The target is a PadR N-terminal domain-containing transcription regulator from unclassified Chloroflexota.

Target sequence: MTSVYDKDTGEELISPRSFPKLYDKVTRLHKDYLRTLGALPRSWHNYHEWTSQCQAMGIKTHHGTPPERLSPTMIYGVFECRGYIEVRKEEKTNLNLYRLTDKGKGYLDGLLSQD

Starting nanobody (VHH), numbered sequentially rather than by an antibody scheme: QVQLVESGGGLVQAGGSLRLSCAASGNISNFIAMGWYRQTPGSQRELVATIDDDEDTDAGNTNYVDSVKGRFTISGDNAKNTVYLQMSSLKPEDTAVYYCNLLLFDANQRVLYLYWGQGTQVTVSS

Folding the sequences together gives this model.
Amino acid sequence: MTSVYDKDTGEELISPRSFPKLYDKVTRLHKDYLRTLGALPRSWHNYHEWTSQCQAMGIKTHHGTPPERLSPTMIYGVFECRGYIEVRKEEKTNLNLYRLTDKGKGYLDGLLSQD
Amino acid sequence: QVQLVESGGGLVQAGGSLRLSCAASGNISNFIAMGWYRQTPGSQRELVATIDDDEDTDAGNTNYVDSVKGRFTISGDNAKNTVYLQMSSLKPEDTAVYYCNLLLFDANQRVLYLYWGQGTQVTVSS
Repeated sequence: MTSVYDKDTGEELISPRSFPKLYDKVTRLHKDYLRTLGALPRSWHNYHEWTSQCQAMGIKTHHGTPPERLSPTMIYGVFECRGYIEVRKEEKTNLNLYRLTDKGKGYLDGLLSQD
Repeated sequence: QVQLVESGGGLVQAGGSLRLSCAASGNISNFIAMGWYRQTPGSQRELVATIDDDEDTDAGNTNYVDSVKGRFTISGDNAKNTVYLQMSSLKPEDTAVYYCNLLLFDANQRVLYLYWGQGTQVTVSS
């Protein structure tokens, strides 16, 4: 789990009630998103490629609609803070690119062994 | 750098209402959540409310401390990078300095930072 620091004091914070996404389990929907990224080649992908893969694999939000966006809360507060993905900006386009890490792949492999 | 500016505090009678605003500036593209805390002299800062934009909407994107549920509402305006706290049915025990905060992922250091505003005083008279 990535550490949280107070920007003013530099003090490390432990406050799970304030930010449960950082300290709680990865949800089923979050796992579904990550699995779809894992079904793509291990390279950099834009949001269109990732959301299209989610749709192709039949992933639905809790409201039964296909995923159309990748929220910063999920990307950074669930995936990148755990080291499951990397994010960078492509200089030419200024668009975010996403890539599954070895740690993210290992996490996904662990889910299959538990099912 | 990242700056948070609160506004909307003041003096109000018990039973009254106030709306706090917090505008974020700087590079916040990696933000995870925003929120409001409050503090009385001699005490630690207390959570009031948080808001995020998670795809998992069944968990809800807002969180409140029990003492303000049903009275306070946090909301966001992503176009303005602004979060609001609508406070209703105010009580003298709501008197405090209210601080906005922002949780941000720093991709370079790969840590999370919690940024704070300077605070705005809310005083509820009986």

None of these binders has been made or assayed, so every structure and every effect on binding is a computed prediction.

The first mutant, L112V in CDR3, is predicted to be strongly deleterious. In the starting design, binder Leu112 pairs its backbone with target Ser3 and Tyr5 and rests its side chain against target Val4. With valine, no reliable binding pose emerges. The shorter side chain, branched next to the backbone, may fit poorly along this target strand.

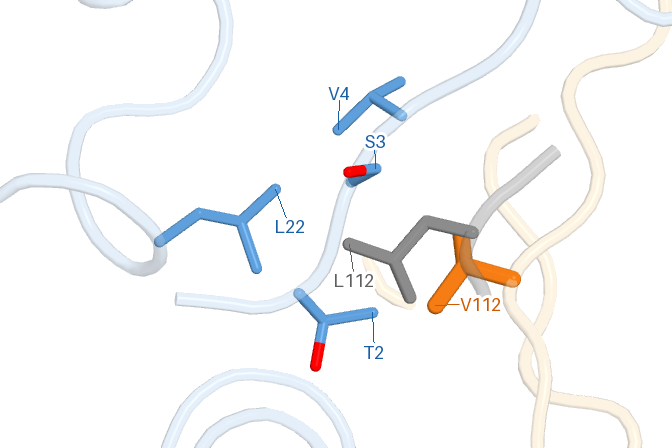
L112V laid onto the earlier pose, with the old side chain in gray, the new one in orange and target Thr2, Ser3, Val4 and Leu22 in blue. Dashes in these pictures mark polar contacts in a single prediction; the description keeps to bonds found in a majority of the models.

S29L+L114I is predicted to be deleterious relative to the starting design. Binder Ser29 in CDR1 only grazes target Pro72 and Tyr76, whereas Leu114 in CDR3 forms backbone hydrogen bonds with target Tyr5 and Lys7 and lies against target Leu13 and Phe19. The mutant cannot be placed with confidence. The more engaged position 114 is the likelier cause, although the mutations are not tested separately.

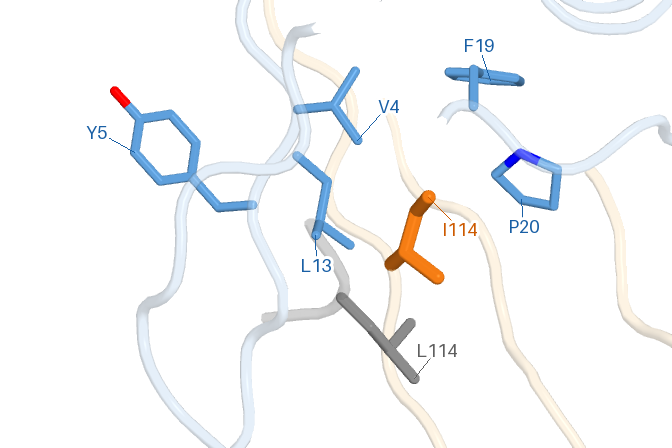
L114I with target Val4, Tyr5, Leu13, Phe19 and Pro20.

For the CDR2 pair D52N+D53N, the prediction is deleterious. Binder residue 52 loses its packing against target Thr73. Binder residue 53 keeps a backbone hydrogen bond to Thr73 but gives up the one to target Ser71 and its salt bridge with target Arg69. Binder Asp56 gains a hydrogen bond to target Tyr33. Since asparagine nearly matches aspartate in shape, the lost negative charge is a plausible explanation.

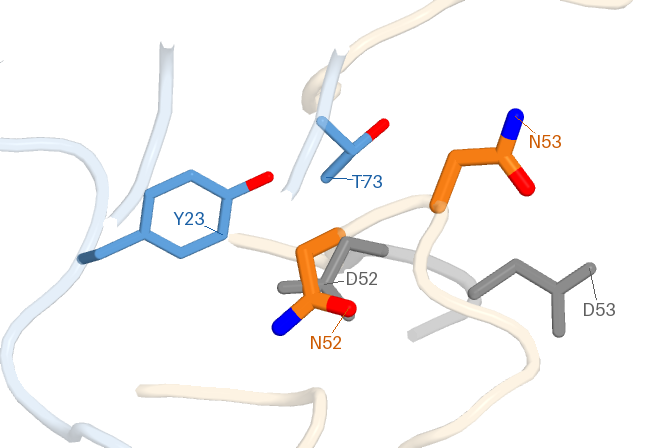
D52N+D53N near target Tyr23 and Thr73, with the old binder laid onto the new pose.

L112Y is predicted to be beneficial and becomes the best design so far. Where leucine packs against target Val4, the larger ring also reaches target Thr2, Tyr76, Glu80 and Cys81. Tyrosine retains backbone pairing with target Tyr5 and adds hydrogen bonds to Glu80 and the backbones of Tyr76 and Cys81. The pose shifts, and binder Ala107 meets target Lys89. In this background, bridging the target's strand and helix probably accounts for the gain.

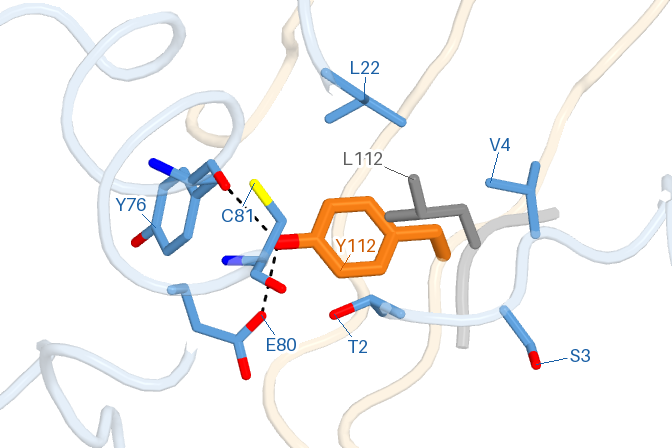
L112Y with target Thr2, Val4, Tyr76, Glu80 and Cys81.

Adding F31H+L114E to that design has a strongly deleterious predicted effect. Binder Phe31 in CDR1 only brushes target Pro72 and Thr73, while binder Leu114 covers target Leu13 and Phe19. The mutant yields no dependable complex. Placing a carboxylate against that hydrophobic patch would be costly, though the histidine may contribute as well.

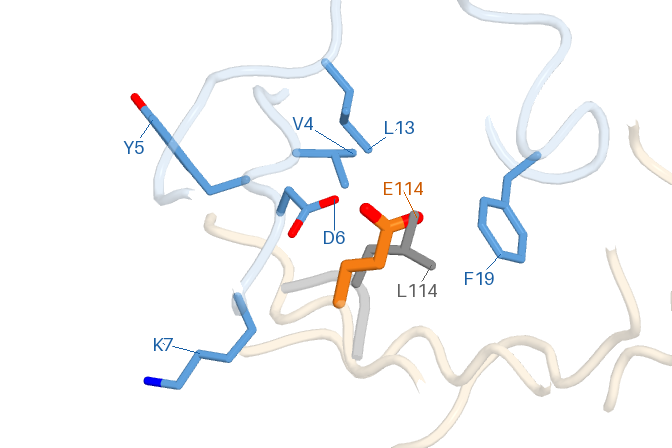
L114E laid onto the earlier pose, near target Tyr5, Lys7, Leu13 and Phe19.

E55Y+Y112L is predicted to be strongly deleterious. It removes the charge with which Glu55 in CDR2 pairs with target Arg69, along with the ring and hydroxyl that link binder residue 112 to the target helix, and the pose becomes uncertain. The starting design has a defined pose with Leu112 and differs only at position 55, which suggests that tyrosine is poorly tolerated there.

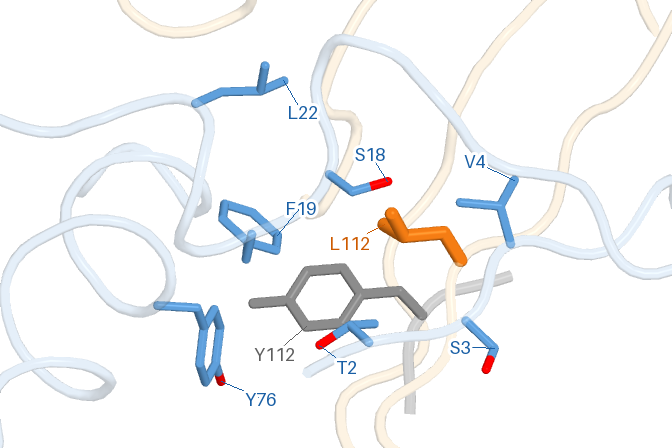
Y112L with target Thr2, Val4, Phe19, Leu22 and Tyr76.

The combination E55D+Y112F comes out as deleterious in the prediction. Binder Asp55 keeps the salt bridge with target Arg69 and adds a backbone hydrogen bond to target His62. Binder Phe112 still packs against both strand and helix but lacks tyrosine's hydrogen bonds to target Tyr76, Glu80 and Cys81, and binder Ala107 leaves target Lys89. These losses may outweigh the new contacts, but the shortening at position 55 could also be responsible.

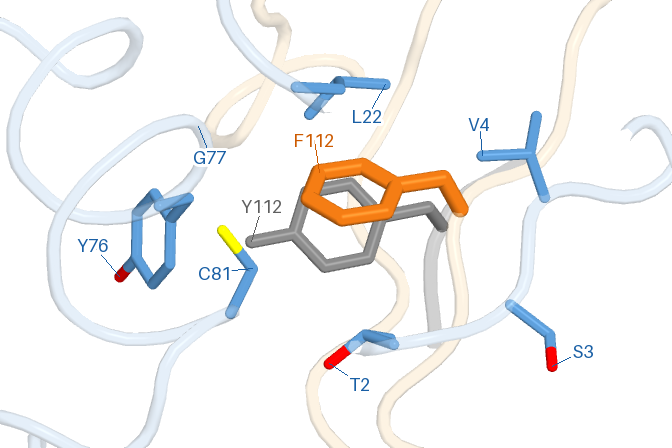
Y112F with target Val4, Leu22, Tyr76, Gly77 and Cys81.

In CDR1, N30F is predicted to be deleterious. Binder Asn30 lies against target Tyr76 and hydrogen-bonds to it and to target Asn96. Phenylalanine makes no lasting contact, and the nanobody adopts a different pose. The site appears to favor a side chain with a polar end over a bare ring.

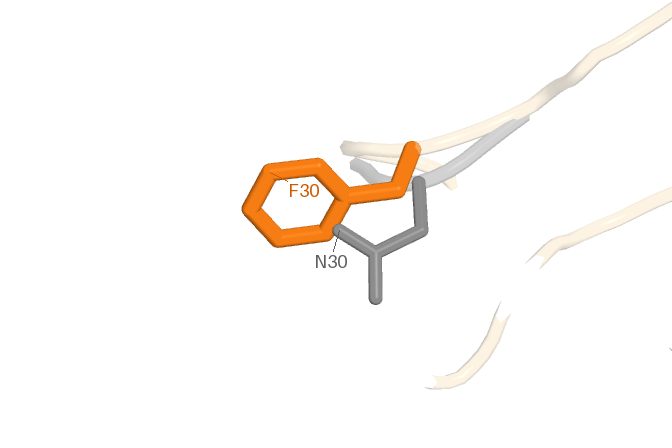
N30F with the old binder laid onto the new pose and no target residue near enough to draw.

D54T+A107F, spanning CDR2 and CDR3, is predicted to be highly deleterious. In the best design so far, binder Asp54 forms a salt bridge with target Lys21, hydrogen-bonds to target His30 and touches target Thr73, while binder Ala107 sits against target Lys89. No trustworthy pose is found for the mutant. Loss of the carboxylate, crowding by the new ring, or both could explain this.

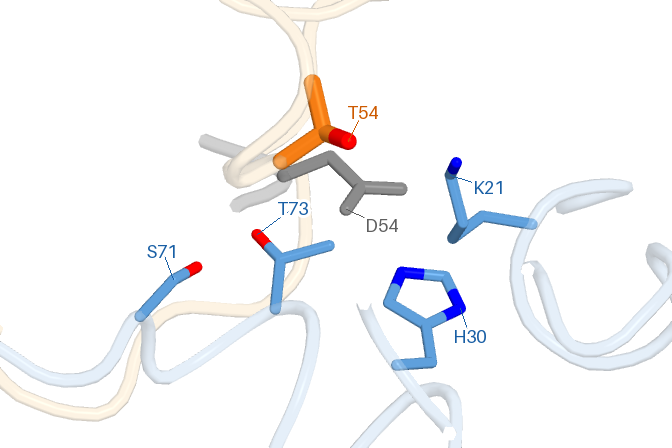
D54T laid onto the earlier pose, near target Lys21, His30, Ser71 and Thr73.

For the CDR1 pair N30R+F31Y, the predicted effect is beneficial, and both mutations join L112Y in the best design so far. Binder Arg30 stays against target Tyr76 and trades asparagine's hydrogen bonds for a salt bridge with target Glu80. Binder Tyr31 settles onto target Pro72, which phenylalanine only skims. Packing also changes elsewhere: binder Thr50 gains target Phe19, for example, while binder Phe105 loses target Tyr76. A long, positive side chain seems well suited to passing the aromatic ring and reaching the acid, but neither mutation can be credited alone.

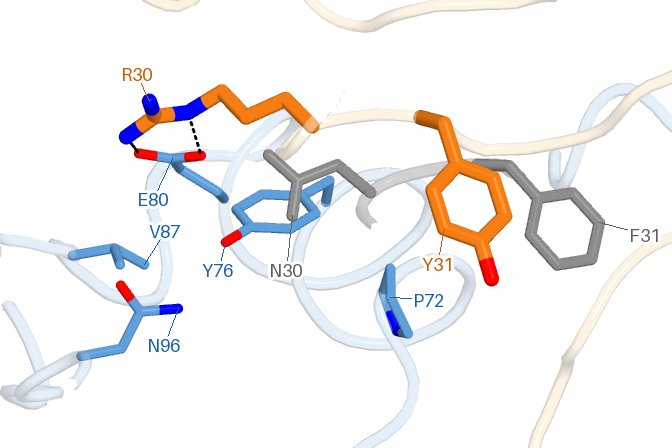
N30R+F31Y with target Pro72, Tyr76, Glu80, Val87 and Asn96.

T57S+N101F is predicted to be strongly deleterious. Residue 57 in CDR2 makes only glancing contact with target His62, as either threonine or serine. Asn101 in CDR3 lies against target Phe19, but its replacement holds no stable contact. Binder Tyr31 also loses target Pro72, and binder Glu55 loses hydrogen bonds to target Tyr33 and Ser71. Added bulk at the base of CDR3 may disturb the neighboring loops, although its effect is not isolated.

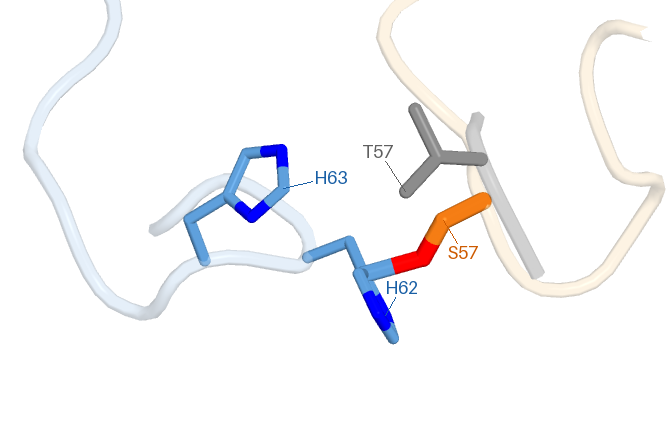
T57S with target His62 and His63.

In CDR3, R110S+Y112A carries a strongly deleterious prediction. Binder Arg110 hydrogen-bonds to the backbones of target Glu80 and Cys81, whereas serine merely grazes the target's N-terminus. Binder Ala112 preserves the strand pairing and the contact with target Val4 but no longer reaches target Thr2, Gly77 or Cys81. The pose shifts, drawing in framework residues Tyr37 and Leu47 while binder Arg30 and Tyr31 lose their helix contacts. Truncating both side chains probably loosens the hold of CDR3 on that helix.

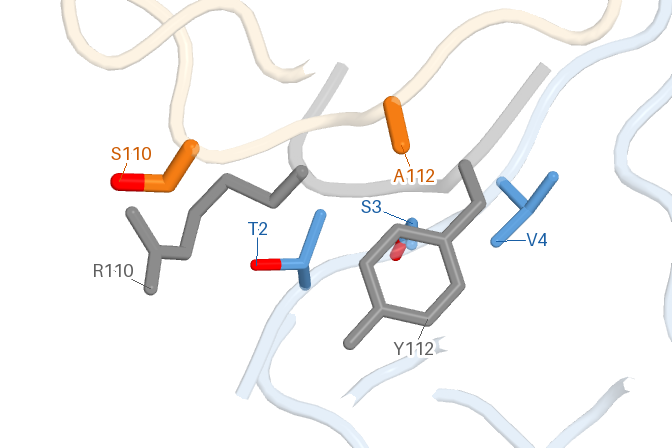
R110S+Y112A near target Thr2, Ser3 and Val4, with the old binder laid onto the new pose.

Y31A+Y112L is predicted to be beneficial and is carried forward, together with N30R, as the best design so far. Binder Ala31 has only marginal contact with target Pro72, where tyrosine packs. Binder Leu112 keeps the strand pairing and the packing against target Thr2 and Val4 but gives up target Gly77 and Cys81. Contacts are mainly lost, so they do not explain the gain. Because the same reversion also appears in E55Y+Y112L, the result shows how much an outcome depends on the accompanying residues.

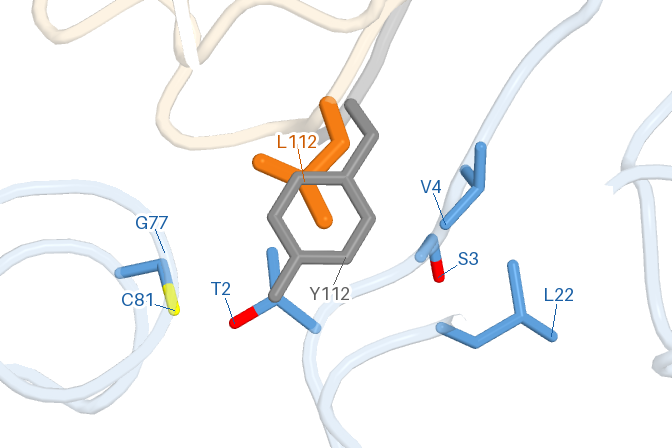
Y112L with target Thr2, Ser3, Val4, Gly77 and Cys81.

With F105K in CDR3, the expected effect is deleterious. Binder Phe105 rests on target Glu80 and Cys81. Lysine keeps these contacts, reaches target Tyr76 and forms a salt bridge with Glu80. However, binder Arg110 loses its hydrogen bond to the Glu80 backbone and approaches the like-charged target Lys103, and binder Asp53 loses hydrogen bonds to target Thr73. Another positive charge may offer little where binder Arg30 already pairs with the acid.

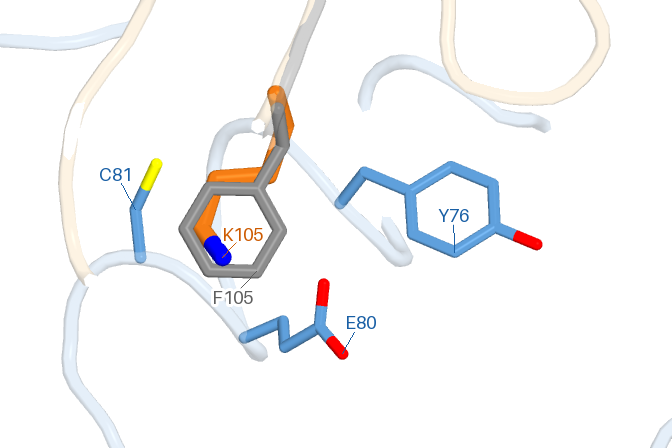
F105K with target Tyr76, Glu80 and Cys81.

D54V in CDR2 is predicted to be deleterious. Binder Asp54 hydrogen-bonds to target His30 and lies against target Thr73, while valine makes no persistent contact. Its neighbors are affected too: Asp53 loses hydrogen bonds to target Thr73, and Asp56 no longer packs against target Thr27. Both replacements tried here are uncharged and β-branched, so aspartate may matter for its charge, for the shape of the loop, or both.

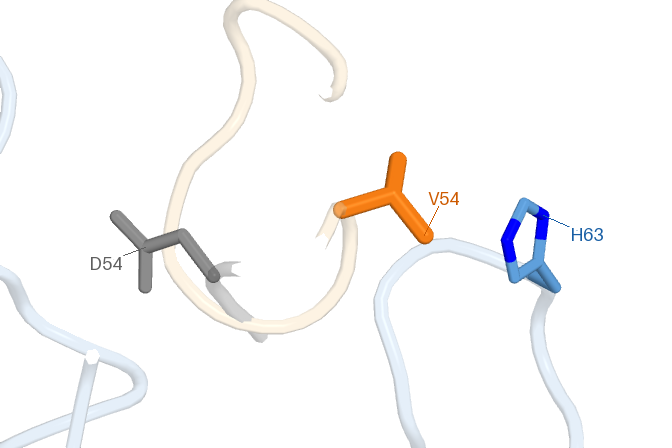
D54V near target His63, with the old binder laid onto the new pose.

The CDR1 mutation I32N is predicted to be strongly deleterious. Binder Ile32 nestles among target Tyr23, Thr73, Tyr76 and Gly77, with a backbone hydrogen bond to Thr73. Asparagine hardly reaches target Pro72 and Thr73. The pose shifts toward framework contacts, breaking the salt bridges from binder Arg30 to target Glu80 and from binder Asp52 to target Lys21. Isoleucine probably acts as a hydrophobic anchor that positions the surrounding polar contacts.

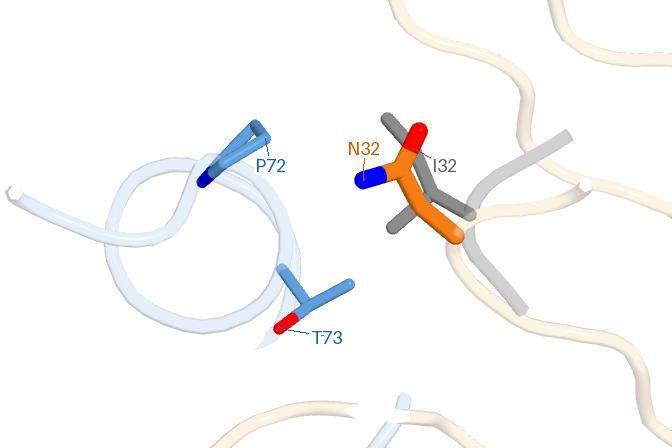
I32N near target Pro72 and Thr73, with the old binder laid onto the new pose.

The best design overall is the Y31A+Y112L mutant, which differs from the starting nanobody only by N30R+F31A. Together these mutations are predicted to be strongly beneficial, and the interface is modelled with confidence.

Final sequence: QVQLVESGGGLVQAGGSLRLSCAASGNISRAIAMGWYRQTPGSQRELVATIDDDEDTDAGNTNYVDSVKGRFTISGDNAKNTVYLQMSSLKPEDTAVYYCNLLLFDANQRVLYLYWGQGTQVTVSS

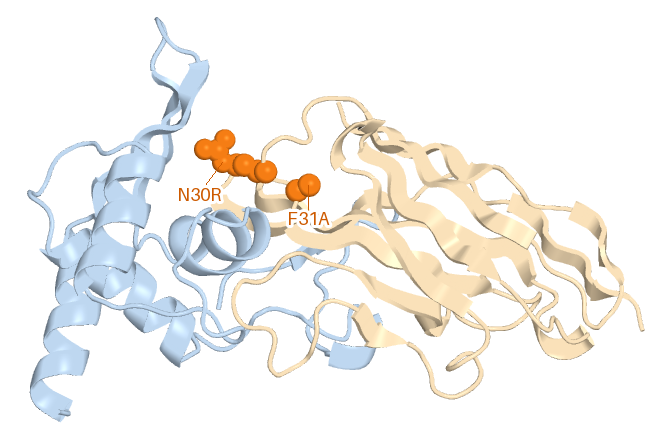
The final complex, with the target in pale blue, the binder in pale orange and the N30R+F31A side chains as orange spheres.

The predictions favor a binder that grips both the target's N-terminal strand and its helix from Pro72 to Cys81. In CDR3, Leu112 and Leu114 pair their backbones with target Ser3, Tyr5 and Lys7, and Leu114 covers target Leu13 and Phe19. Binder position 112 accepts leucine or tyrosine, depending on the background, while binder Phe105 and Arg110 hold the end of the helix. In CDR1, the favored arrangement is a hydrophobic Ile32 against the helix, a positive Arg30 reaching target Glu80, and a residue at 31 that need be no larger than alanine. CDR2 does best with Asp52, Asp53, Asp54 and Glu55 left acidic, facing target Lys21, Arg69 and nearby hydrogen-bond donors.

The predictions disfavor valine at binder position 54 or 112, asparagine at 32, phenylalanine at 30 and lysine at 105. With less certainty, since the evidence comes from paired mutations, they also argue against replacing Leu114, neutralizing the other acids in that CDR2 run, adding bulk at 101 or 107, and truncating 110 and 112 together. Across these mutants, preserving the existing network appears to matter more than adding any one contact.